Reading an antibody interface on a microsporidian ubiquitin-like protein

The target is a ubiquitin-like domain-containing protein from Microsporidia. The site spans a largely hydrophobic face of its sheet, a neighbouring helical turn and the tail that ends the sequence.

Target sequence: MKLIIKTMTGKDLEIDVDLAVSIGELKIEIEKRVKVPAEQQRLVCNGRILMDDKVTLSDLVSSKRMAYSENVIHMVLALRGG

The binder is an antibody Fv, with heavy chain (HC) and light chain (LC) residues numbered sequentially along each chain.

Starting design: VH: QVQLVQSGAEVKKPGSSVKVSCKASGGSFSYSVFSWVRQAPGQGLEWMGWILPYLGATNYAQKFQGRVIITADESSNTAYMELNSLKSEDTAVYYCAKHSRVKDPDTGYHYSNAMDIWGQGTMVTVSS VL: DIVLTQTPLSLPVSLGDQASISCRSSQSSLNSYGSSSLHWYLQKPGQSPKLLIYKVSNRASGVPDRFSGSGSGTDFTLKISRVEAEDLGVYFCSQTDRNDKLTFGAGTKLELK

Folding the sequences together gives this model.
């Protein structure tokens, strides 16, 4: 699955991941690309912050929190910022 | 300069709801985080929740989860806080506050810090 | 949940006194960058709170240098070197936890003897 990670810098990230990937694993992949620690990342899908790092992309699709055709996740930084 | 102007005082009966508005002028409404904080008479400050208007993302204090709904209207630069099932202990001044927005020079991403701009407060009185 | 304990709850002073207010946290406020989310607010009588000190020791814009913040880990202090009449009011510390939830201390009322 190809995800578009929209950031508030105007630069998007394209990440190709398996649906079995957890939100925690996704944050680690994002950290490798943009050097923002996973703990500082807040991923937002359809206006909801993904608070449980153990939830998988498959879980999001099956629970209809993300449609397979909706491949956009927003990233913002934590309120405990730098 | 950013200013936050809140709606006027309200008197409510127990069991009803209240919706307080907070209109921002200046700055970037959509990309700033806004908190709601209340203060009962003679008491301290109690954080209720925040919203990021751009994404509609919210976070609520556990105490208010299920009773509070925080929303934003980007077209009017206005945040709203609705508190349901009012009780006499909900009598308080309700503040909106904007978190500072700081650009990380290394990554270019923005993060939020302390609440640097506060509204004037809205008194909500819950009495029979 | 984080608990912030402020001491004292009431601090009677004379103008010109040095004042010291403590805030102790049940959990560290540090983020992955090593920065602390411990902030101080002043609420003067009849006014909204205003940001005084952010990230332990940084004065907000317009805050006089007689205010200083210090501390690390879970123990933090706000000091006023010479209290002026405009400094009277209630001081609150705040902290943001790892889930982006905020907590306030109960407040310290700085008042004239």

Nothing here is measured: all structures and binding effects are computational predictions. Each mutant is compared with the parent sequence, meaning the best design up to that point.

1. HC His110, in CDR-H3, only grazes the target's Leu77. Does changing it to Lys compromise predicted recognition? Yes, severely. The mutant has no reliable pose, and so light a contact does little to explain the loss.

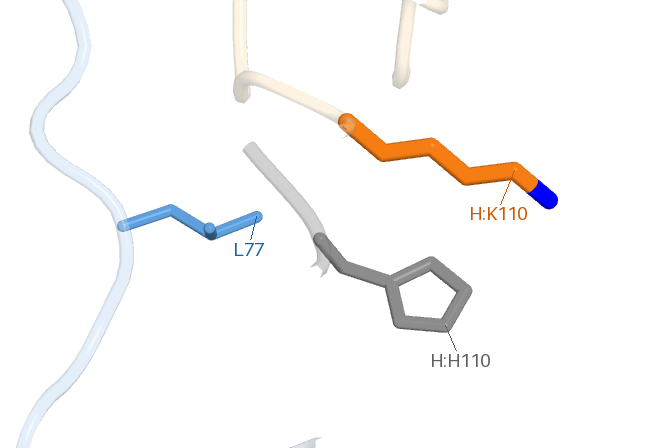
HC His110 to Lys beside target Leu77, with the old side chain gray, the new one orange and target residues blue. Throughout, dashed lines are the polar contacts of just the one model drawn; the text goes by what most predictions agree on, which may be fewer bonds.

2. HC Leu55, in CDR-H2, rests against the target's Val44 and His74. What would you expect from Leu55 to Gln? Expect much weaker predicted binding, with no dependable pose. Gln is similar in size but polar, so it probably makes a poor cover for this hydrophobic patch.

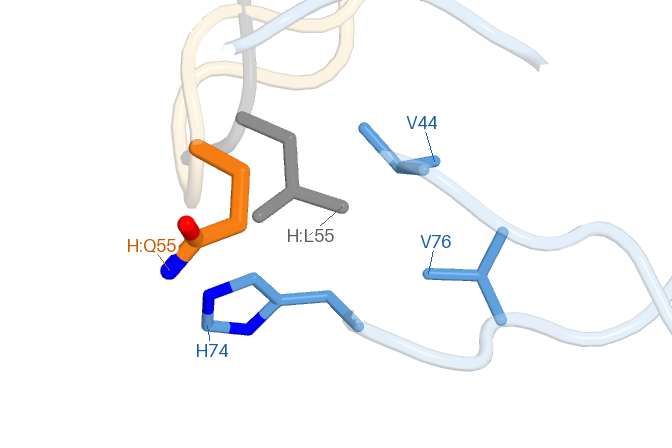
HC Leu55 to Gln near target Val44, His74 and Val76.

3. HC Leu55 to Asp alters the same contact, and comes with LC Tyr33 to Phe, at a CDR-L1 residue lying against the target's Gln40. True or false: predicted binding changes very little. False; it deteriorates sharply, and the pose is uncertain. Burying a charge against Val44 is likely costly, in keeping with the Gln result, but the effect of losing the Tyr hydroxyl cannot be separated out.

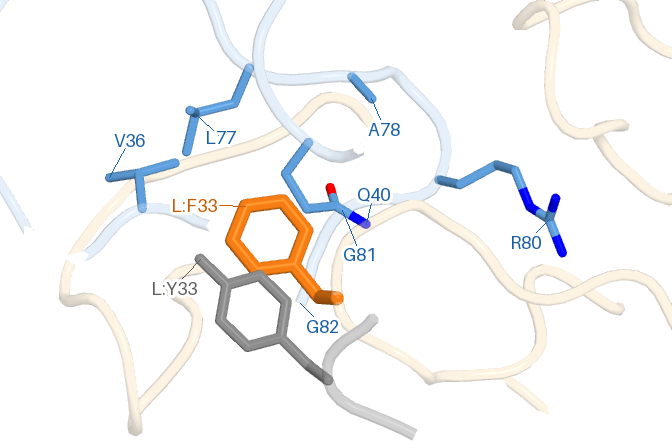
LC Tyr33 to Phe, superimposed near target Gln40, Leu77, Ala78 and Arg80.

4. HC Ala57, in CDR-H2, nestles against the target's Val44 and Ile49, while LC Thr96, in CDR-L3, makes no consistent contact. True or false: HC Ala57 to Tyr with LC Thr96 to Glu would outperform the parent sequence. False, it is predicted to underperform badly, without a settled pose. A ring may not fit where a methyl group sits, though the new Glu could also be responsible.

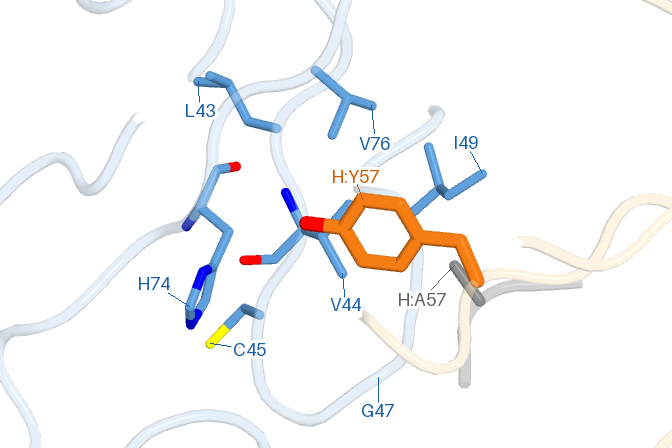
HC Ala57 to Tyr, superimposed near target Val44, Gly47 and Ile49.

5. HC Tyr54, in CDR-H2, brushes the target's His74. Does Tyr54 to Leu compromise recognition? Yes, predicted binding is weaker, and no convincing pose emerges. The ring may help shape the loop, but its faint contact offers no clear explanation.

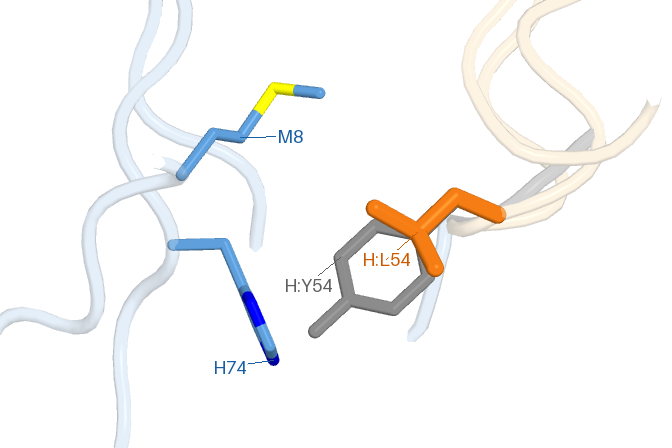
HC Tyr54 to Leu, superimposed near target Met8 and His74.

6. HC Tyr111, in CDR-H3, just reaches the target's Ala78, and LC Arg98, in CDR-L3, hydrogen bonds through its backbone to the target's Arg42. What would you expect from HC Tyr111 to Trp together with LC Arg98 to Lys? Expect much stronger predicted binding; both substitutions enter the parent sequence. Trp111 lies against the target's Met8 and Val76 and forms a backbone-to-backbone hydrogen bond with Arg80. Lys98 keeps the bond to Arg42, and LC Gly34 gains a backbone bond to the target's Gly81. The larger indole plausibly covers more hydrophobic surface, although neither substitution is tested alone.

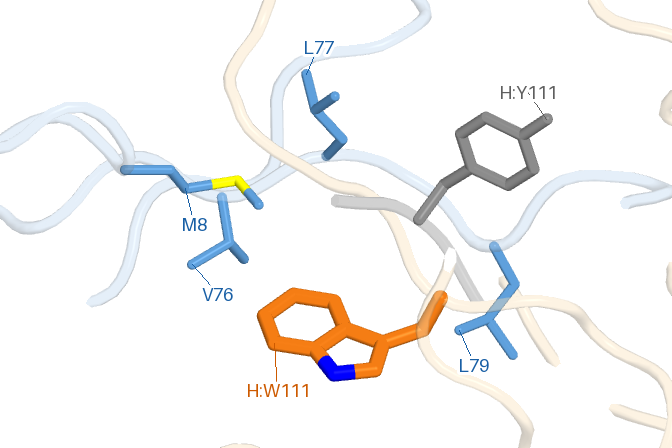
HC Tyr111 to Trp, superimposed near target Met8, Val76, Leu77 and Leu79.

7. HC His110 now leans on the target's Leu77 and Arg80, while HC Asn113, also in CDR-H3, contacts Leu79 and pairs backbones with Arg80. True or false: His110 to Lys plus Asn113 to Ser changes predicted binding very little. False; it falls steeply. The pose shifts, Lys110 forms a salt bridge with the target's Glu39, and Ser113 scarcely reaches Leu79. Both HC Trp111 and position 113 lose their backbone bonds to Arg80, and HC Asp104 loses its salt bridge to it. The new ion pair seems poor compensation for a loosened hold on the tail.

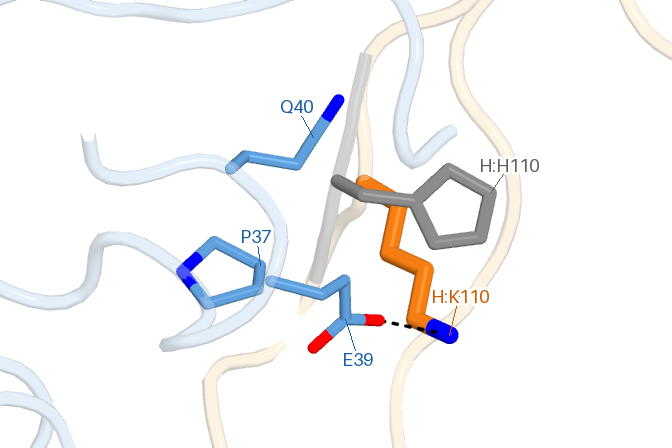
HC His110 to Lys, superimposed near target Pro37, Glu39 and Gln40.

8. LC Asn31, in CDR-L1, makes glancing contact with the target's Gln40. True or false: Asn31 to Asp would outperform the parent sequence. True, it is predicted to bind better, and it is carried forward. Asp31 hydrogen bonds to the backbone of the target's Gly81. LC Ser32 gains contacts with the target's Glu39 backbone and Gln40, and HC His110 a hydrogen bond to Arg80, although the HC Asp104 salt bridge and some packing disappear. A carboxylate is a good acceptor for a backbone NH, which may help pin the flexible tail.

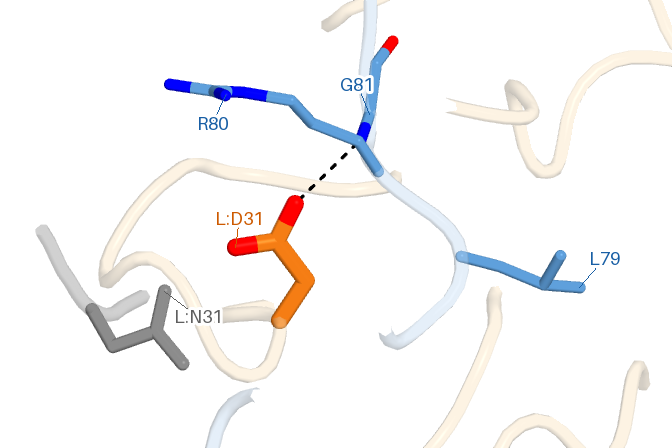
LC Asn31 to Asp, superimposed near target Leu79, Arg80 and Gly81.

9. In this parent sequence, HC His110 touches the target's Leu77 and hydrogen bonds to Arg80. Does His110 to Lys, on its own, compromise predicted recognition? Yes, heavily, leaving no trustworthy pose. Lys fares poorly here in every background tried, perhaps because a flexible positive chain cannot replace a compact ring beside the target's basic tail.

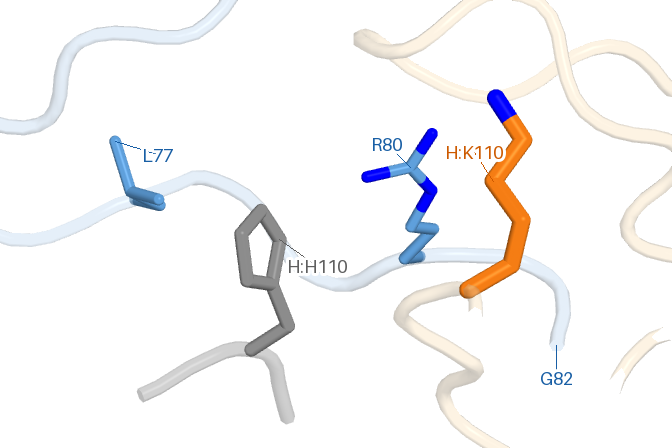
HC His110 to Lys, superimposed near target Leu77, Arg80 and Gly82.

10. HC Thr58, in CDR-H2, skims the target's Gly47 and Ile49. What would you expect from Thr58 to Trp? Expect far weaker predicted binding. Trp touches those residues just as lightly. HC Thr107 picks up the target's Leu77, but HC His110 loses its bond to Arg80 and LC Asn99 leaves Met51. The bulk apparently adds no useful packing and may disturb the fit elsewhere.

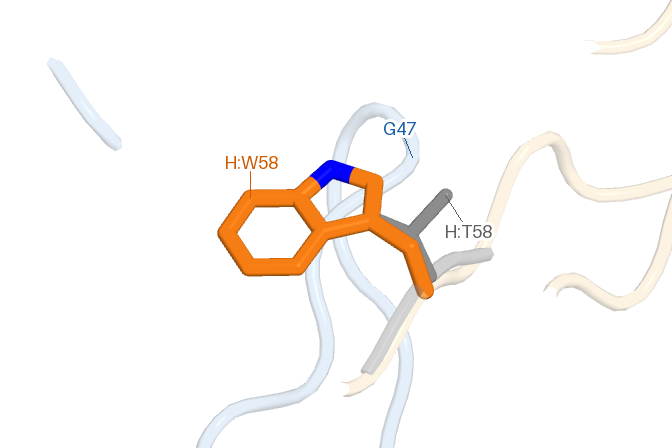
HC Thr58 to Trp beside target Gly47.

11. LC Lys55, in CDR-L2, sits against the target's Gly81. True or false: Lys55 to Asp changes predicted binding very little. False; it improves, and Asp55 joins the parent sequence. The new residue contacts both Gly81 and Gly82, and LC Tyr33 gains the target's Leu79, while LC His39 lets go of Gly81. A short acidic side chain may suit the surroundings of the target's Arg80 better than a long basic one, though it forms no salt bridge.

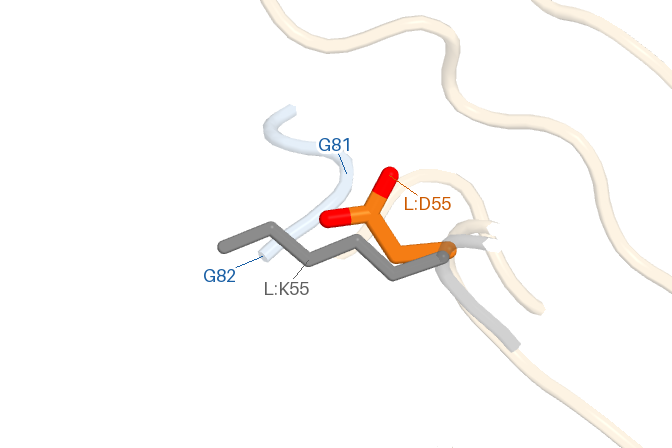
LC Lys55 to Asp beside target Gly81 and Gly82.

12. LC Asp100, in CDR-L3, forms a salt bridge with the target's Arg42, contacts Ala78 and Leu79, and hydrogen bonds to the Leu79 backbone. True or false: Asp100 to Lys would outperform the parent sequence. False, it is predicted to do far worse, with no reliable pose. Reversing the charge likely turns attraction to Arg42 into repulsion and removes a hydrogen bond acceptor too.

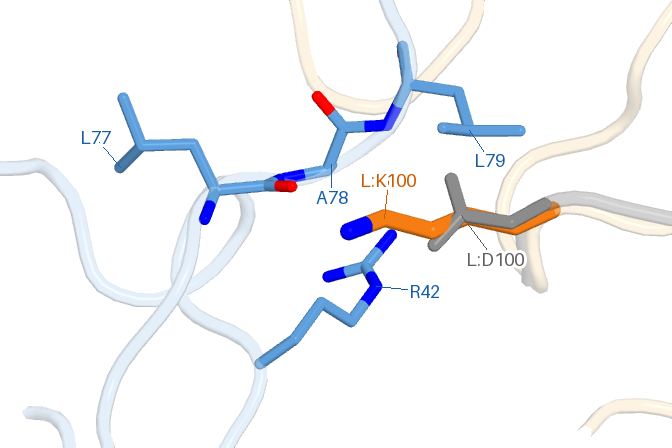
LC Asp100 to Lys, superimposed near target Arg42, Ala78 and Leu79.

13. HC His99, at the base of CDR-H3, lightly touches the target's Leu79. Does His99 to Ile compromise predicted recognition? Yes, greatly, and the pose becomes uncertain. The contacts do not say why; a branched aliphatic residue might support the loop less well.

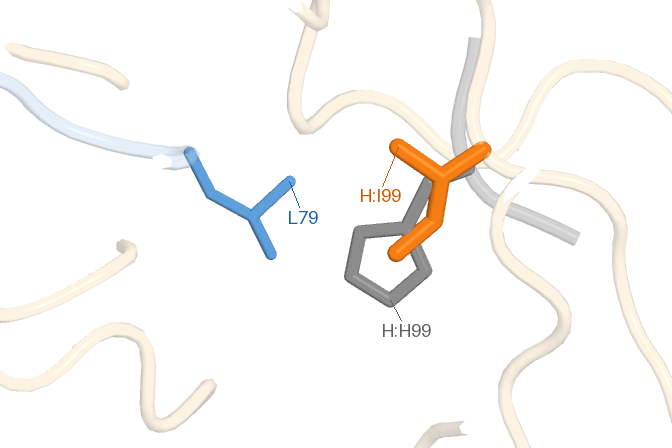
HC His99 to Ile beside target Leu79.

14. HC Arg101, in CDR-H3, has no lasting contact with the target, whereas HC Asn113 lies against its Leu79 and Arg80 and pairs backbones with Arg80. What would you expect from Arg101 to Pro with Asn113 to Ser? Expect much weaker predicted binding. Pro101 makes no steady contact either. Ser113 keeps Leu79 and the backbone bond but no longer packs against Arg80, and LC Asn99 loses the target's Met51. Ser may be too small, or Pro may distort the loop; the pair cannot tell us which.

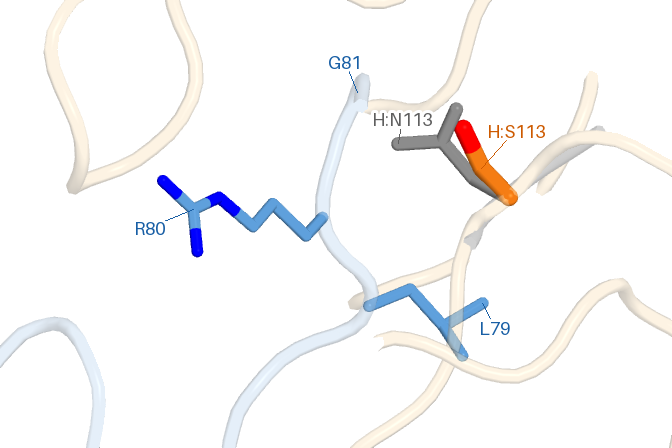
HC Asn113 to Ser near target Leu79, Arg80 and Gly81.

15. LC Asp31 hydrogen bonds to the target's Gly81 backbone, and the framework residue LC Tyr54 grazes that same glycine. True or false: Asp31 to Tyr with Tyr54 to Arg changes predicted binding very little. False; it deteriorates. Neither newcomer holds a contact. LC Ser32 loses its hydrogen bonds to the target's Glu39 and Arg42, and LC Tyr33 its bond to Ala78. The heavy chain gains contacts, but these seem not to offset the loosening of CDR-L1, to which either substitution could contribute.

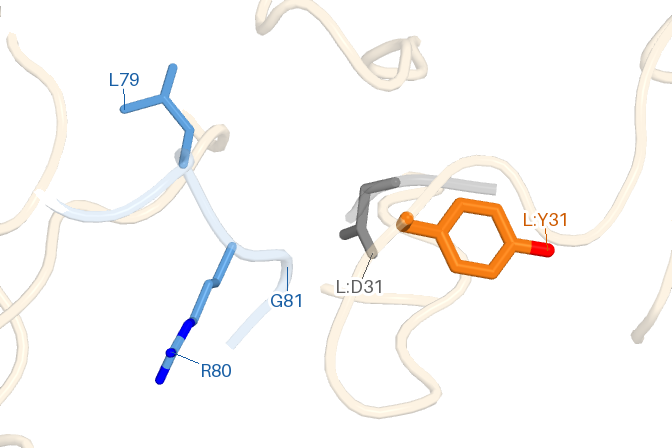
LC Asp31 to Tyr near target Leu79, Arg80 and Gly81.

16. HC Asn113 still lies along the target's Leu79 and Arg80. True or false: Asn113 to Glu would outperform the parent sequence. False, it is predicted to fall far short. Glu113 keeps those contacts and the backbone bond and also reaches Gly81, while HC Asp104 regains its salt bridge to Arg80. However, LC Asp31 loses the target's Gly81, and LC Ser32 loses Glu39 and Gln40. The longer, charged side chain may unsettle the light chain's grip, so an acid near the tail is not automatically helpful.

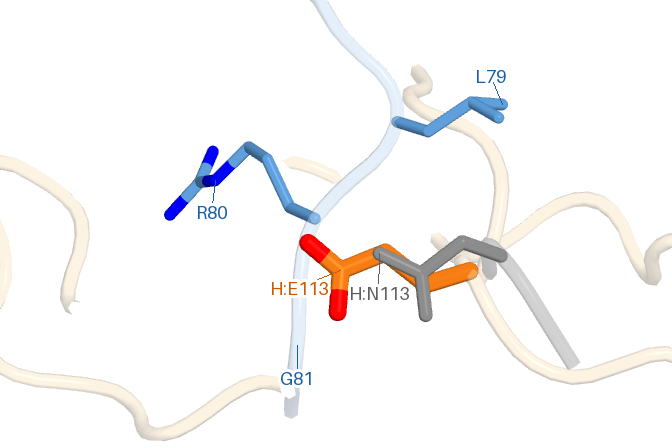
HC Asn113 to Glu near target Leu79, Arg80 and Gly81.

17. LC Tyr33 contacts the target's Gln40, Ala78, Leu79 and Arg80, and hydrogen bonds to the Ala78 backbone. Does Tyr33 to Leu compromise predicted recognition? Yes, severely. Leu retains only Gln40 and Arg80, and LC Ser32 loses its bonds to the target's Glu39 and Arg42, despite some new heavy chain contacts. Tyr probably supplies both reach and a polar tip, which is also consistent with the earlier mutant containing Phe.

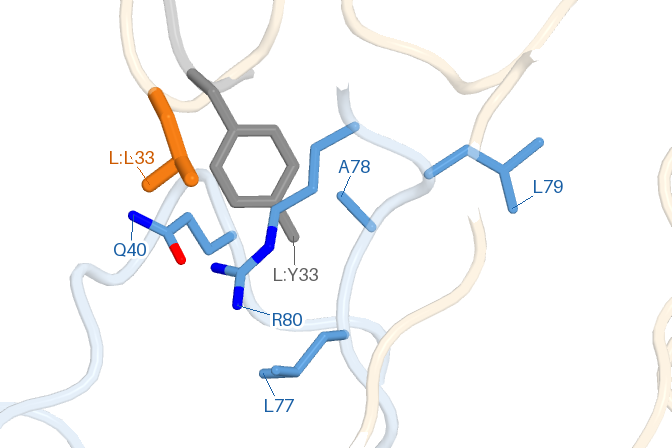
LC Tyr33 to Leu near target Gln40, Ala78, Leu79 and Arg80.

The best design overall is mutant 11, which carries HC Tyr111 to Trp, LC Arg98 to Lys, LC Asn31 to Asp and LC Lys55 to Asp. It is predicted to bind far better than the starting design, with a confidently modelled interface.

Final design: VH: QVQLVQSGAEVKKPGSSVKVSCKASGGSFSYSVFSWVRQAPGQGLEWMGWILPYLGATNYAQKFQGRVIITADESSNTAYMELNSLKSEDTAVYYCAKHSRVKDPDTGYHWSNAMDIWGQGTMVTVSS VL: DIVLTQTPLSLPVSLGDQASISCRSSQSSLDSYGSSSLHWYLQKPGQSPKLLIYDVSNRASGVPDRFSGSGSGTDFTLKISRVEAEDLGVYFCSQTDKNDKLTFGAGTKLELK

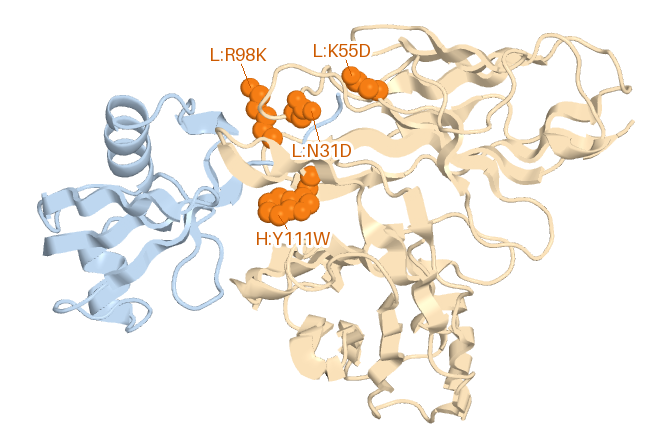
The final complex, with the target pale blue, the binder pale orange and side chains that differ from the start as orange spheres.

What does this target want from a binder? On the sheet face, the predictions favor hydrophobic side chains that fit closely. HC Trp50, Leu55 and the small Ala57 cover the target's Val44, Ile49, His74 and Leu79, while HC Trp111 covers Met8 and Val76.

Along the tail, they favor hydrogen bonds to the backbone and well-placed short acids. HC Trp111 and Asn113 pair backbones with the target's Arg80, and the HC His110 ring rests on Leu77. LC Tyr33 bonds to the target's Ala78, LC Asp31 bonds to Gly81, and LC Asp55 lies against the terminal glycines. LC Asp100 links the target's Arg42 to the Leu79 backbone, and the small, polar LC Ser32 holds Glu39 and Arg42.

The predictions argue against polar residues at HC 55, bulk at HC 58, Glu at HC 113, Leu at LC 33, and Lys at HC 110 or LC 100. They also favor keeping HC Tyr54 and His99, however light their contacts look. A new salt bridge is not enough to make a better design here when existing hydrogen bonds to the target's backbone are lost along the way.